# Mutating an antibody Fv against a DUF3240 domain-containing protein

## The starting interface

The starting design was an antibody Fv directed at a DUF3240 domain-containing protein from Bacteroidia. All structures and binding outcomes here were computed rather than measured.

Target sequence: MKLIYCTCNVSMLETLVEIIEEEKISEYQIVEQVLAKSRRSEPRLNTAVWPGYNSAVFMQVNDEEKVINFVNRIKEVNGSIFNPAELITVCVWKLDDYIFE

Starting design: VH: QVQLVQSGGEVKKPGASVKVSCKASGYTFTNHLISWVRQAPGQGLEWMGWINPYNGVPNYEQKFQGRVTMTTDTSTGTAYMELRSLTSDDTAVYYCARLDRVYRNNSWRRVMGVWGQGTTVTVSS VL: DIQLTQSPDSLAVSLGERATINCKSSQSLVSSITGNNHLAWYQQKPGQPPKLLIYWASTRDSGVPDRFSGSGSGTDFTLTISSLQAEDVAVYYCQQLRSRSKTFGGGTKVDIK

Structure prediction before any mutation:
Amino acid sequence: MKLIYCTCNVSMLETLVEIIEEEKISEYQIVEQVLAKSRRSEPRLNTAVWPGYNSAVFMQVNDEEKVINFVNRIKEVNGSIFNPAELITVCVWKLDDYIFE
Amino acid sequence: QVQLVQSGGEVKKPGASVKVSCKASGYTFTNHLISWVRQAPGQGLEWMGWINPYNGVPNYEQKFQGRVTMTTDTSTGTAYMELRSLTSDDTAVYYCARLDRVYRNNSWRRVMGVWGQGTTVTVSS
Amino acid sequence: DIQLTQSPDSLAVSLGERATINCKSSQSLVSSITGNNHLAWYQQKPGQPPKLLIYWASTRDSGVPDRFSGSGSGTDFTLTISSLQAEDVAVYYCQQLRSRSKTFGGGTKVDIK
Repeated sequence: MKLIYCTCNVSMLETLVEIIEEEKISEYQIVEQVLAKSRRSEPRLNTAVWPGYNSAVFMQVNDEEKVINFVNRIKEVNGSIFNPAELITVCVWKLDDYIFE
Repeated sequence: QVQLVQSGGEVKKPGASVKVSCKASGYTFTNHLISWVRQAPGQGLEWMGWINPYNGVPNYEQKFQGRVTMTTDTSTGTAYMELRSLTSDDTAVYYCARLDRVYRNNSWRRVMGVWGQGTTVTVSS
Repeated sequence: DIQLTQSPDSLAVSLGERATINCKSSQSLVSSITGNNHLAWYQQKPGQPPKLLIYWASTRDSGVPDRFSGSGSGTDFTLTISSLQAEDVAVYYCQQLRSRSKTFGGGTKVDIK
């Protein structure tokens, strides 16, 4: 079982969720606003100086092939951007325990 | 003013390759994807893939993976599609089109609003 | 892959009459985030490339006459020409832009009766 965590600018949330659904990942939770700073784009801290915010998506995935395919799809998106605000961050953790179904 | 002008028609033998050019004008070439679509005689439209001229990265439809190469020359504003190992099934009109991905009102507008005139490729055995 | 099925394959309509073209998708084209339907309609006249008519299922592209309208949501979509004119003789295609593959429907030929 893996936990996949993604963050992106709100403009990329539709694209991210489309990929999740296309790869048939059925368990995900969306955090609408996440304050974020990243190395390759401007901070999104929802202030006058650093306006805006990101969104985040958590996924619980038991199928290793789906994890690999999902990560490859995100790499594809990140390889075809027009500016750094389109980049999607992906983190994958191994879960020691999972209670839901 | 926005135009895509393609290279002329070609006749090829089976096993050969063809490279079709698509010259863009009237807009910033690196701001929009260039897609390729073909149409066999009397048939419908078939998606082949696209290329991002900003970084030169293509995305191919699986059917064409390994046989197609899409490239761009940003200095001339020209996209290219090369199809290798041709068979008679590859006889078609090949179109380039600008695939717009415009973010407005919290949504992506995805359209193929500008098309080239088409390039006829005939593969005779 | 998402498949699009158009119907009918062809139709003949008298000048000034209504033409109705259907497109059915194998999967929903609705965005879970925005509610928009990623479906476009194109017109292709003989010897010409396709021309964009409608996007987001129902939004006319700039310069497209009011007689062209799109409707539907999810998996079932319709293109309507309210009063057919001679210049509307063409093949009409739907295209989905939801998935990685940007697939087209098979086309519907519209002729004057």

Residues are numbered sequentially along each chain, not by an antibody convention.

The light chain lay against an acidic helical face of the target, with CDR-L1 gathered around E14 and V17 and CDR-L3 reaching E21, E22 and E76. Heavy-chain CDR-H1 and CDR-H2 covered target G79 to F82, where a helix runs into a loop, while CDR-H3 met target S11 and E18. Each mutant was compared with the baseline, the best design up to that point.

## CDR-H3 and the light-chain loops

Under heavy-chain R101K, in CDR-H3, the predicted interaction with the target was essentially unaffected. The arginine had only grazed target F82 and E86, and the lysine grazed S80. Keeping the charge at so peripheral a position apparently changed little.

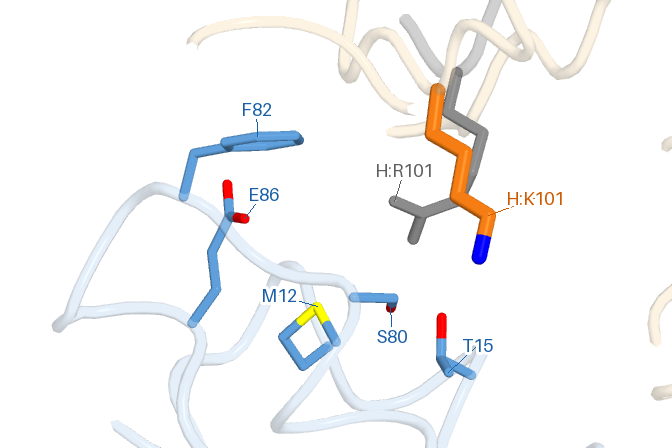
Heavy-chain R101K near target S80, F82 and E86, with the old side chain gray, the new one orange and target residues blue. Only one of the repeated predictions is pictured each time, with dashes for its possible hydrogen bonds; the description keeps to bonds found in a majority of the models.

With heavy-chain S107R (CDR-H3) and light-chain R98H (CDR-L3), predicted association was strongly disfavored relative to the baseline. The serine had brushed target E14, and the arginine had formed a salt bridge with E21. The mutant could not be placed reliably, so added bulk at 107 and lost charge at 98 both remained possible causes.

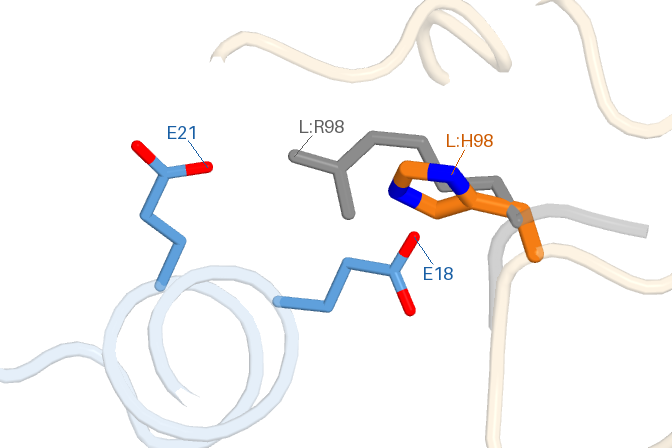
Light-chain R98H with target E18 and E21.

The computed outcome of heavy-chain N55E (CDR-H2) with light-chain S31N and I33E (CDR-L1) was a large loss of binding. The original residues had, respectively, hydrogen-bonded to the target G79 backbone, hydrogen-bonded to E14, and packed against L13, E14 and V17. No dependable pose emerged. New carboxylates facing an acidic target, one replacing a hydrophobic contact, were a plausible cause.

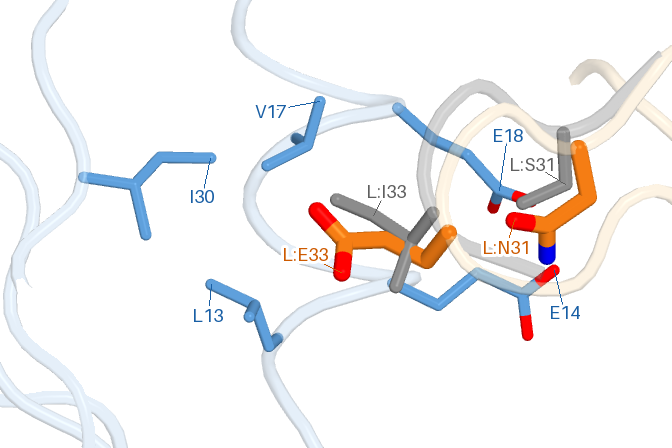
Light-chain I33E and S31N, laid onto the earlier design's pose, near target L13, E14 and V17.

## CDR-H2 and the light-chain contacts around target E21

When heavy-chain N52Q and N55Y were introduced, the modelled complex was about as tight as the baseline. Glutamine kept the asparagine's hydrogen bond to the target I81 backbone and its packing on F82, but packed on S80 instead of bonding to it. Tyrosine gave up the G79 backbone bond, and heavy-chain Y54 lost its packing on F82. The retained neutral amide at 52 may have been sufficient.

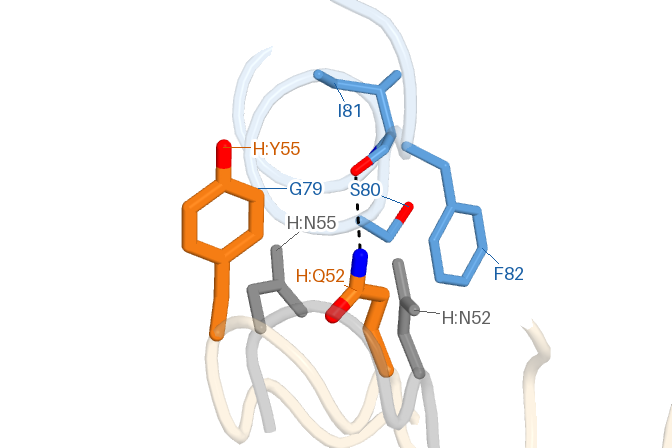
Heavy-chain N52Q and N55Y beside target G79 to F82.

The mutant carrying heavy-chain W50F (CDR-H2) and light-chain S32Y (CDR-L1) and R98Y was predicted to bind less tightly than the baseline. Phenylalanine lost the tryptophan's packing on target S80. The light-chain hydrogen bond and salt bridge to target E21 gave way to tyrosines packing on E21 and E18. Aromatic rings may have been poor substitutes for polar partners, though no mutation was isolated.

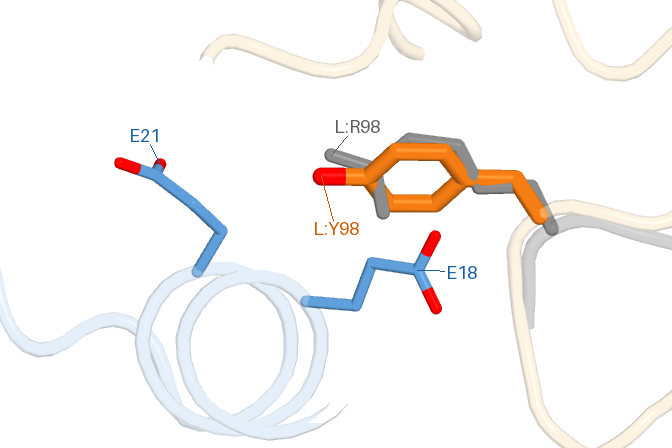
Light-chain R98Y with target E18 and E21.

Introduced together, heavy-chain Y54N and N55S produced a predicted gain in binding. N54 still packed on target F82 and added a hydrogen bond to the I81 backbone, whereas S55 let go of the G79 backbone. Heavy-chain N52 gained a bond to target S80, and heavy-chain V57 packed against that residue. Smaller polar side chains may have fitted the exposed backbone better. The pair became the baseline.

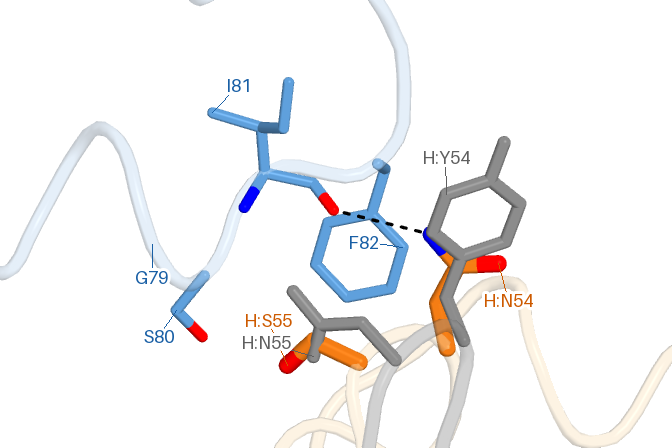
Heavy-chain Y54N and N55S beside target G79 to F82.

Under light-chain R98K, the computed interaction was largely unchanged. Arginine had packed on target E18 and paired with E21, while lysine only skimmed E18, E21 and E22. That salt bridge thus seemed dispensable, at least with a positive charge still nearby.

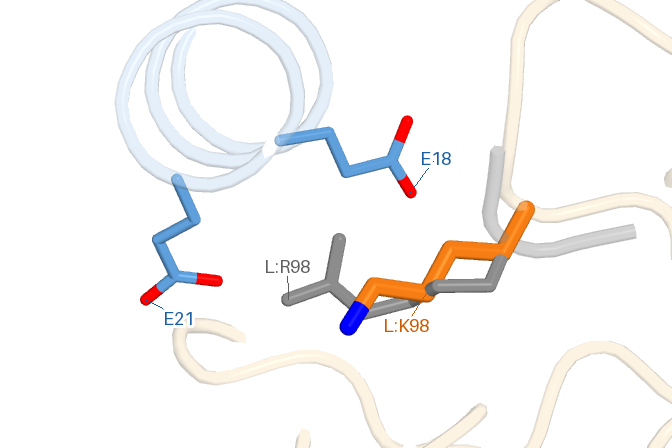
Light-chain R98K with target E18 and E21.

For the binder carrying light-chain S31K, S32L and S99R (CDR-L3), association was predicted to be much less favorable. K31 replaced a hydrogen bond to target E14 with a salt bridge, L32 reduced an E21 hydrogen bond to packing, and R99 paired with E18 and E22, where serine had made little contact. Light-chain R98 also paired with target E18. However, light-chain H38 lost target E14, heavy-chain R110 lost E18, and heavy-chain N52 stopped packing on S80. The new ion pairs seemed to displace existing interactions.

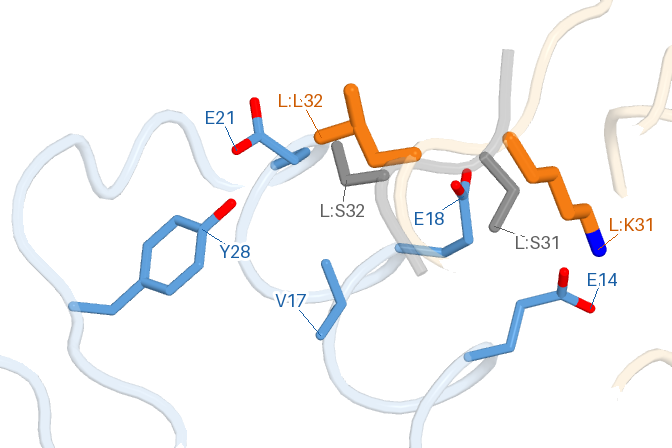
Light-chain S32L and S31K near target E14, E18 and E21.

## Contacts at target V17 and F82

The predicted outcome of light-chain I33V was no real change in binding. Valine packed on target L13, E14 and V17 as isoleucine had, suggesting that a smaller branched hydrophobe could cover this patch.

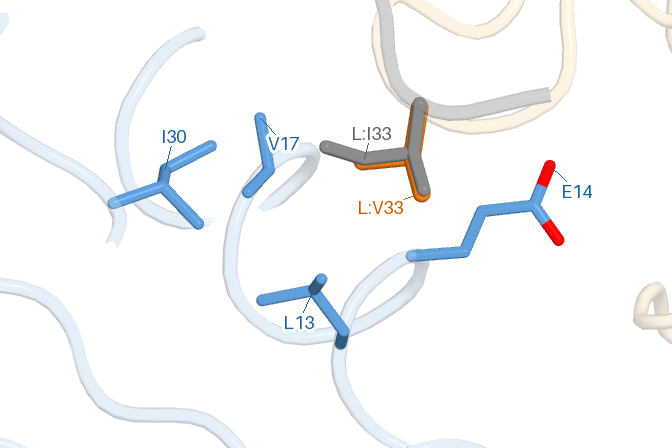
Light-chain I33V against target L13, E14 and V17.

When heavy-chain L33V (CDR-H1), N52E and N59L (CDR-H2) were introduced, the modelled complex was far weaker. L33 had packed on target F82, N52 had contacted F82 and hydrogen-bonded to S80, and N59 had lightly touched E76. The mutant's position was too uncertain to show which change mattered.

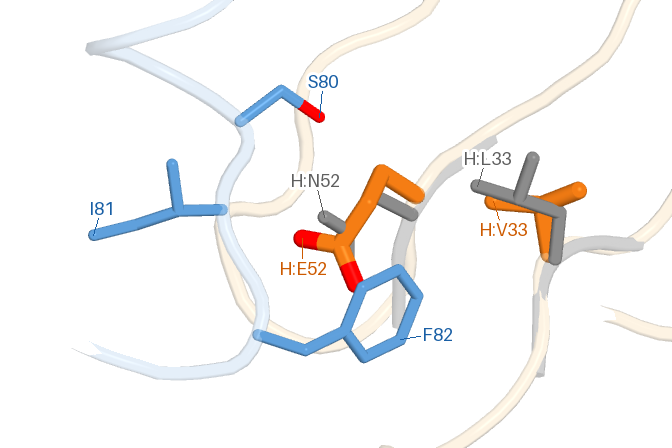
Heavy-chain N52E and L33V, laid onto the earlier design's pose, near target S80, I81 and F82.

The mutant combining heavy-chain L33F and W108F (CDR-H3) with light-chain I33L was expected to bind far less tightly. The mutations altered the packing on target F82, removed the indole that hydrogen-bonded to the S11 backbone, and reshaped the side chain on V17. Without a credible pose, the contacts offered no explanation.

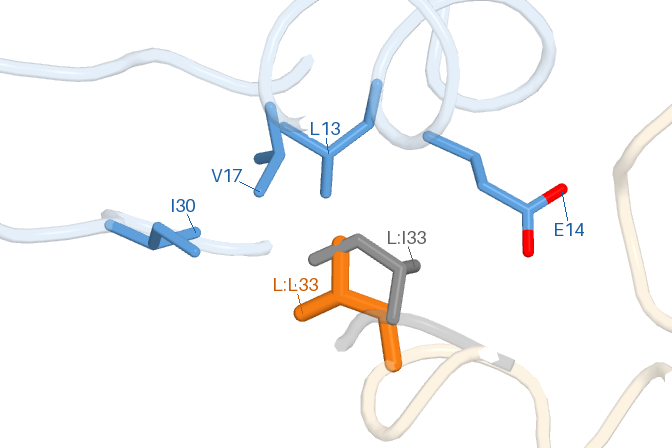
Light-chain I33L with target L13, E14 and V17.

Introduced alone, heavy-chain N52E produced a large predicted loss in binding. Asparagine had bonded to the backbone and side chain of target S80 and packed on F82; the mutant found no reliable placement. Since the similarly sized glutamine had been tolerated alongside N55Y, the likely problem was a carboxylate that could not donate hydrogen bonds. This mutation could by itself account for the earlier loss in the triple mutant containing it.

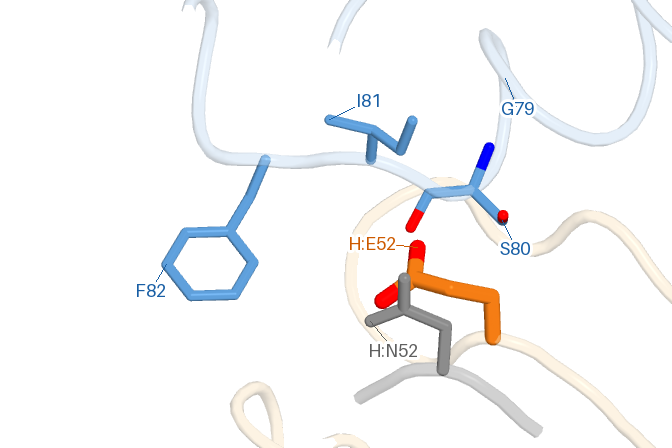
Heavy-chain N52E beside target G79 to F82.

## CDR-H3 and the surroundings of target E14

Under heavy-chain R110F, in CDR-H3, interaction was predicted to be disfavored. The salt bridge to target E18 disappeared, and phenylalanine found no lasting partner, which probably explained the loss. Elsewhere, heavy-chain N52 shifted from target S80 to the G79 backbone, while heavy-chain L33 and P53 gained packing on target S80 and F82, respectively.

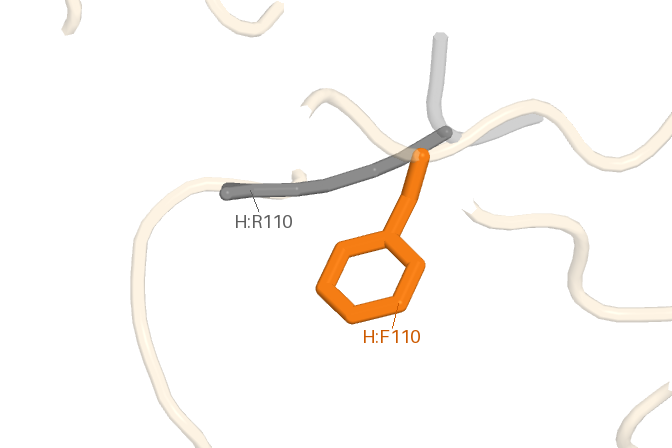
Heavy-chain R110F, with the old binder laid onto the new pose and no target residue close enough to draw.

With light-chain T34V, in CDR-L1, predicted association was on par with the baseline. Threonine had hydrogen-bonded to and packed on target E14, which the similarly shaped valine scarcely reached. Other donors around E14 may have made this hydroxyl redundant.

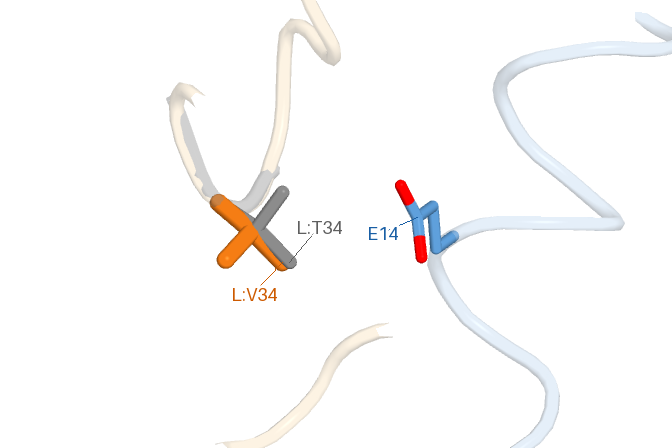
Light-chain T34V beside target E14.

The computed outcome of heavy-chain W108F alone was a gain in binding. The hydrogen bond to the target S11 backbone was exchanged for packing on M12, suggesting that a smaller nonpolar side chain suited this site. Heavy-chain L33, N52 and P53 rearranged as they had with R110F, so that shift was unlikely to explain the gain. W108F joined the baseline, and its earlier poor showing now pointed to heavy-chain L33F, light-chain I33L or the combination.

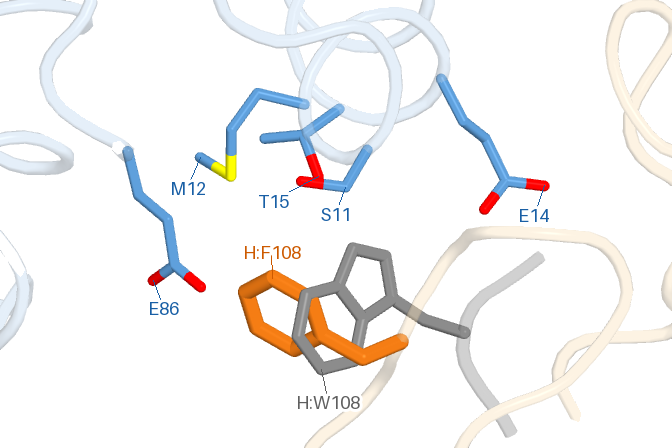
Heavy-chain W108F near target S11, M12 and E86.

When heavy-chain V57F (CDR-H2) and N106G (CDR-H3) were introduced with light-chain I33V, the modelled complex was about as tight as before. F57 extended valine's packing on target G79 to E76, while position 106 stayed at the fringe of V10 and S11. Light-chain V33 kept its contacts, and light-chain S32 picked up a hydrogen bond to target E21. The added contacts brought no evident benefit, and the baseline stood.

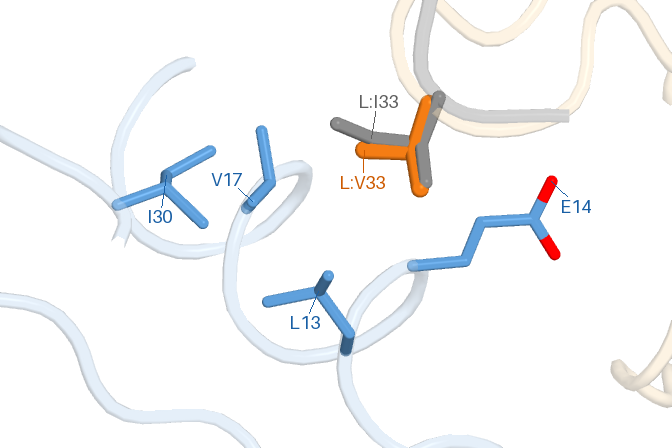
Light-chain I33V against target L13, E14 and V17.

The mutant with heavy-chain S107L and light-chain T34K was predicted to bind much less tightly. Both original residues had hydrogen-bonded to and packed on target E14, and the mutant lacked a trustworthy pose. As T34V had been tolerated, crowding by longer side chains or loss of the S107 hydroxyl seemed likelier than loss of the threonine bond alone.

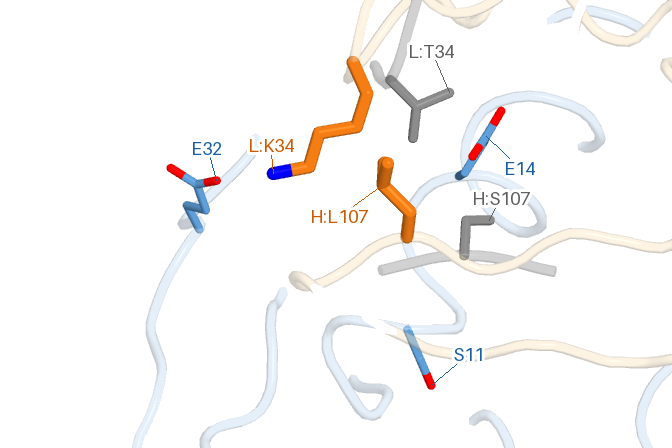
Light-chain T34K and heavy-chain S107L near target S11, E14 and E32.

Introduced into the baseline, heavy-chain S55N and F108I with light-chain S99Y produced a predicted gain in binding. The restored N55 bonded to the target G79 backbone, as serine had by then come to do. I108 packed on target S11 and E86 instead of M12, and Y99 packed on E22, which serine had only brushed. Heavy-chain N106 gained packing on target V10 and light-chain S32 bonded to E21, while heavy-chain P53 lost F82 and heavy-chain R109 lost a bond to T15. Better packing may have contributed, but the credit could not be divided. All three mutations were kept.

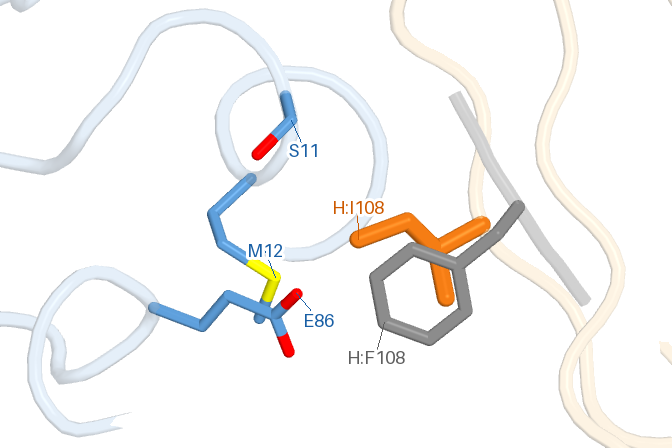
Heavy-chain F108I near target S11, M12 and E86.

## The final interface

This last mutant was the best design, with a confidently modelled interface and far better predicted binding than the start. Its net changes were heavy-chain Y54N and W108I and light-chain S99Y.

Final design: VH: QVQLVQSGGEVKKPGASVKVSCKASGYTFTNHLISWVRQAPGQGLEWMGWINPNNGVPNYEQKFQGRVTMTTDTSTGTAYMELRSLTSDDTAVYYCARLDRVYRNNSIRRVMGVWGQGTTVTVSS VL: DIQLTQSPDSLAVSLGERATINCKSSQSLVSSITGNNHLAWYQQKPGQPPKLLIYWASTRDSGVPDRFSGSGSGTDFTLTISSLQAEDVAVYYCQQLRYRSKTFGGGTKVDIK

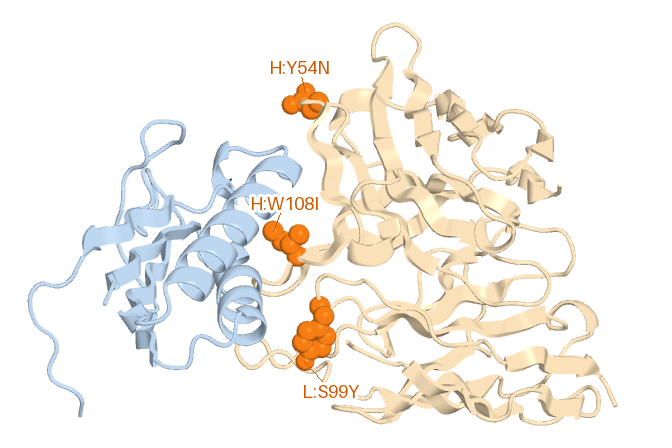
The final complex, with the target pale blue, the binder pale orange and side chains that differ from the start as orange spheres.

At target G79 to F82, the predictions favored neutral amides at heavy-chain 52, 54 and 55, supported by heavy-chain L33 and W50. Near target S11 and M12, they favored a nonpolar residue smaller than tryptophan at heavy-chain 108.

On the acidic face, the favored designs surrounded target E14 with compact hydrogen-bonding residues at light-chain 31 and 38 and heavy-chain 107, with threonine or valine at light-chain 34. Isoleucine or valine at light-chain 33 covered target L13 and V17, and light-chain Y99 packed on E22. Positive charge was retained at light-chain 98 and 100 and heavy-chain 101, 109 and 110. These residues paired with target glutamates, except R110, which ended up bonded to the S80 backbone.

The clearest changes to avoid were glutamate at heavy-chain 52 and phenylalanine in place of heavy-chain R110. Less certainly, since they came only in combinations, the predictions argued against long side chains crowding target E14, acidic residues in CDR-L1, and reshaping heavy-chain L33.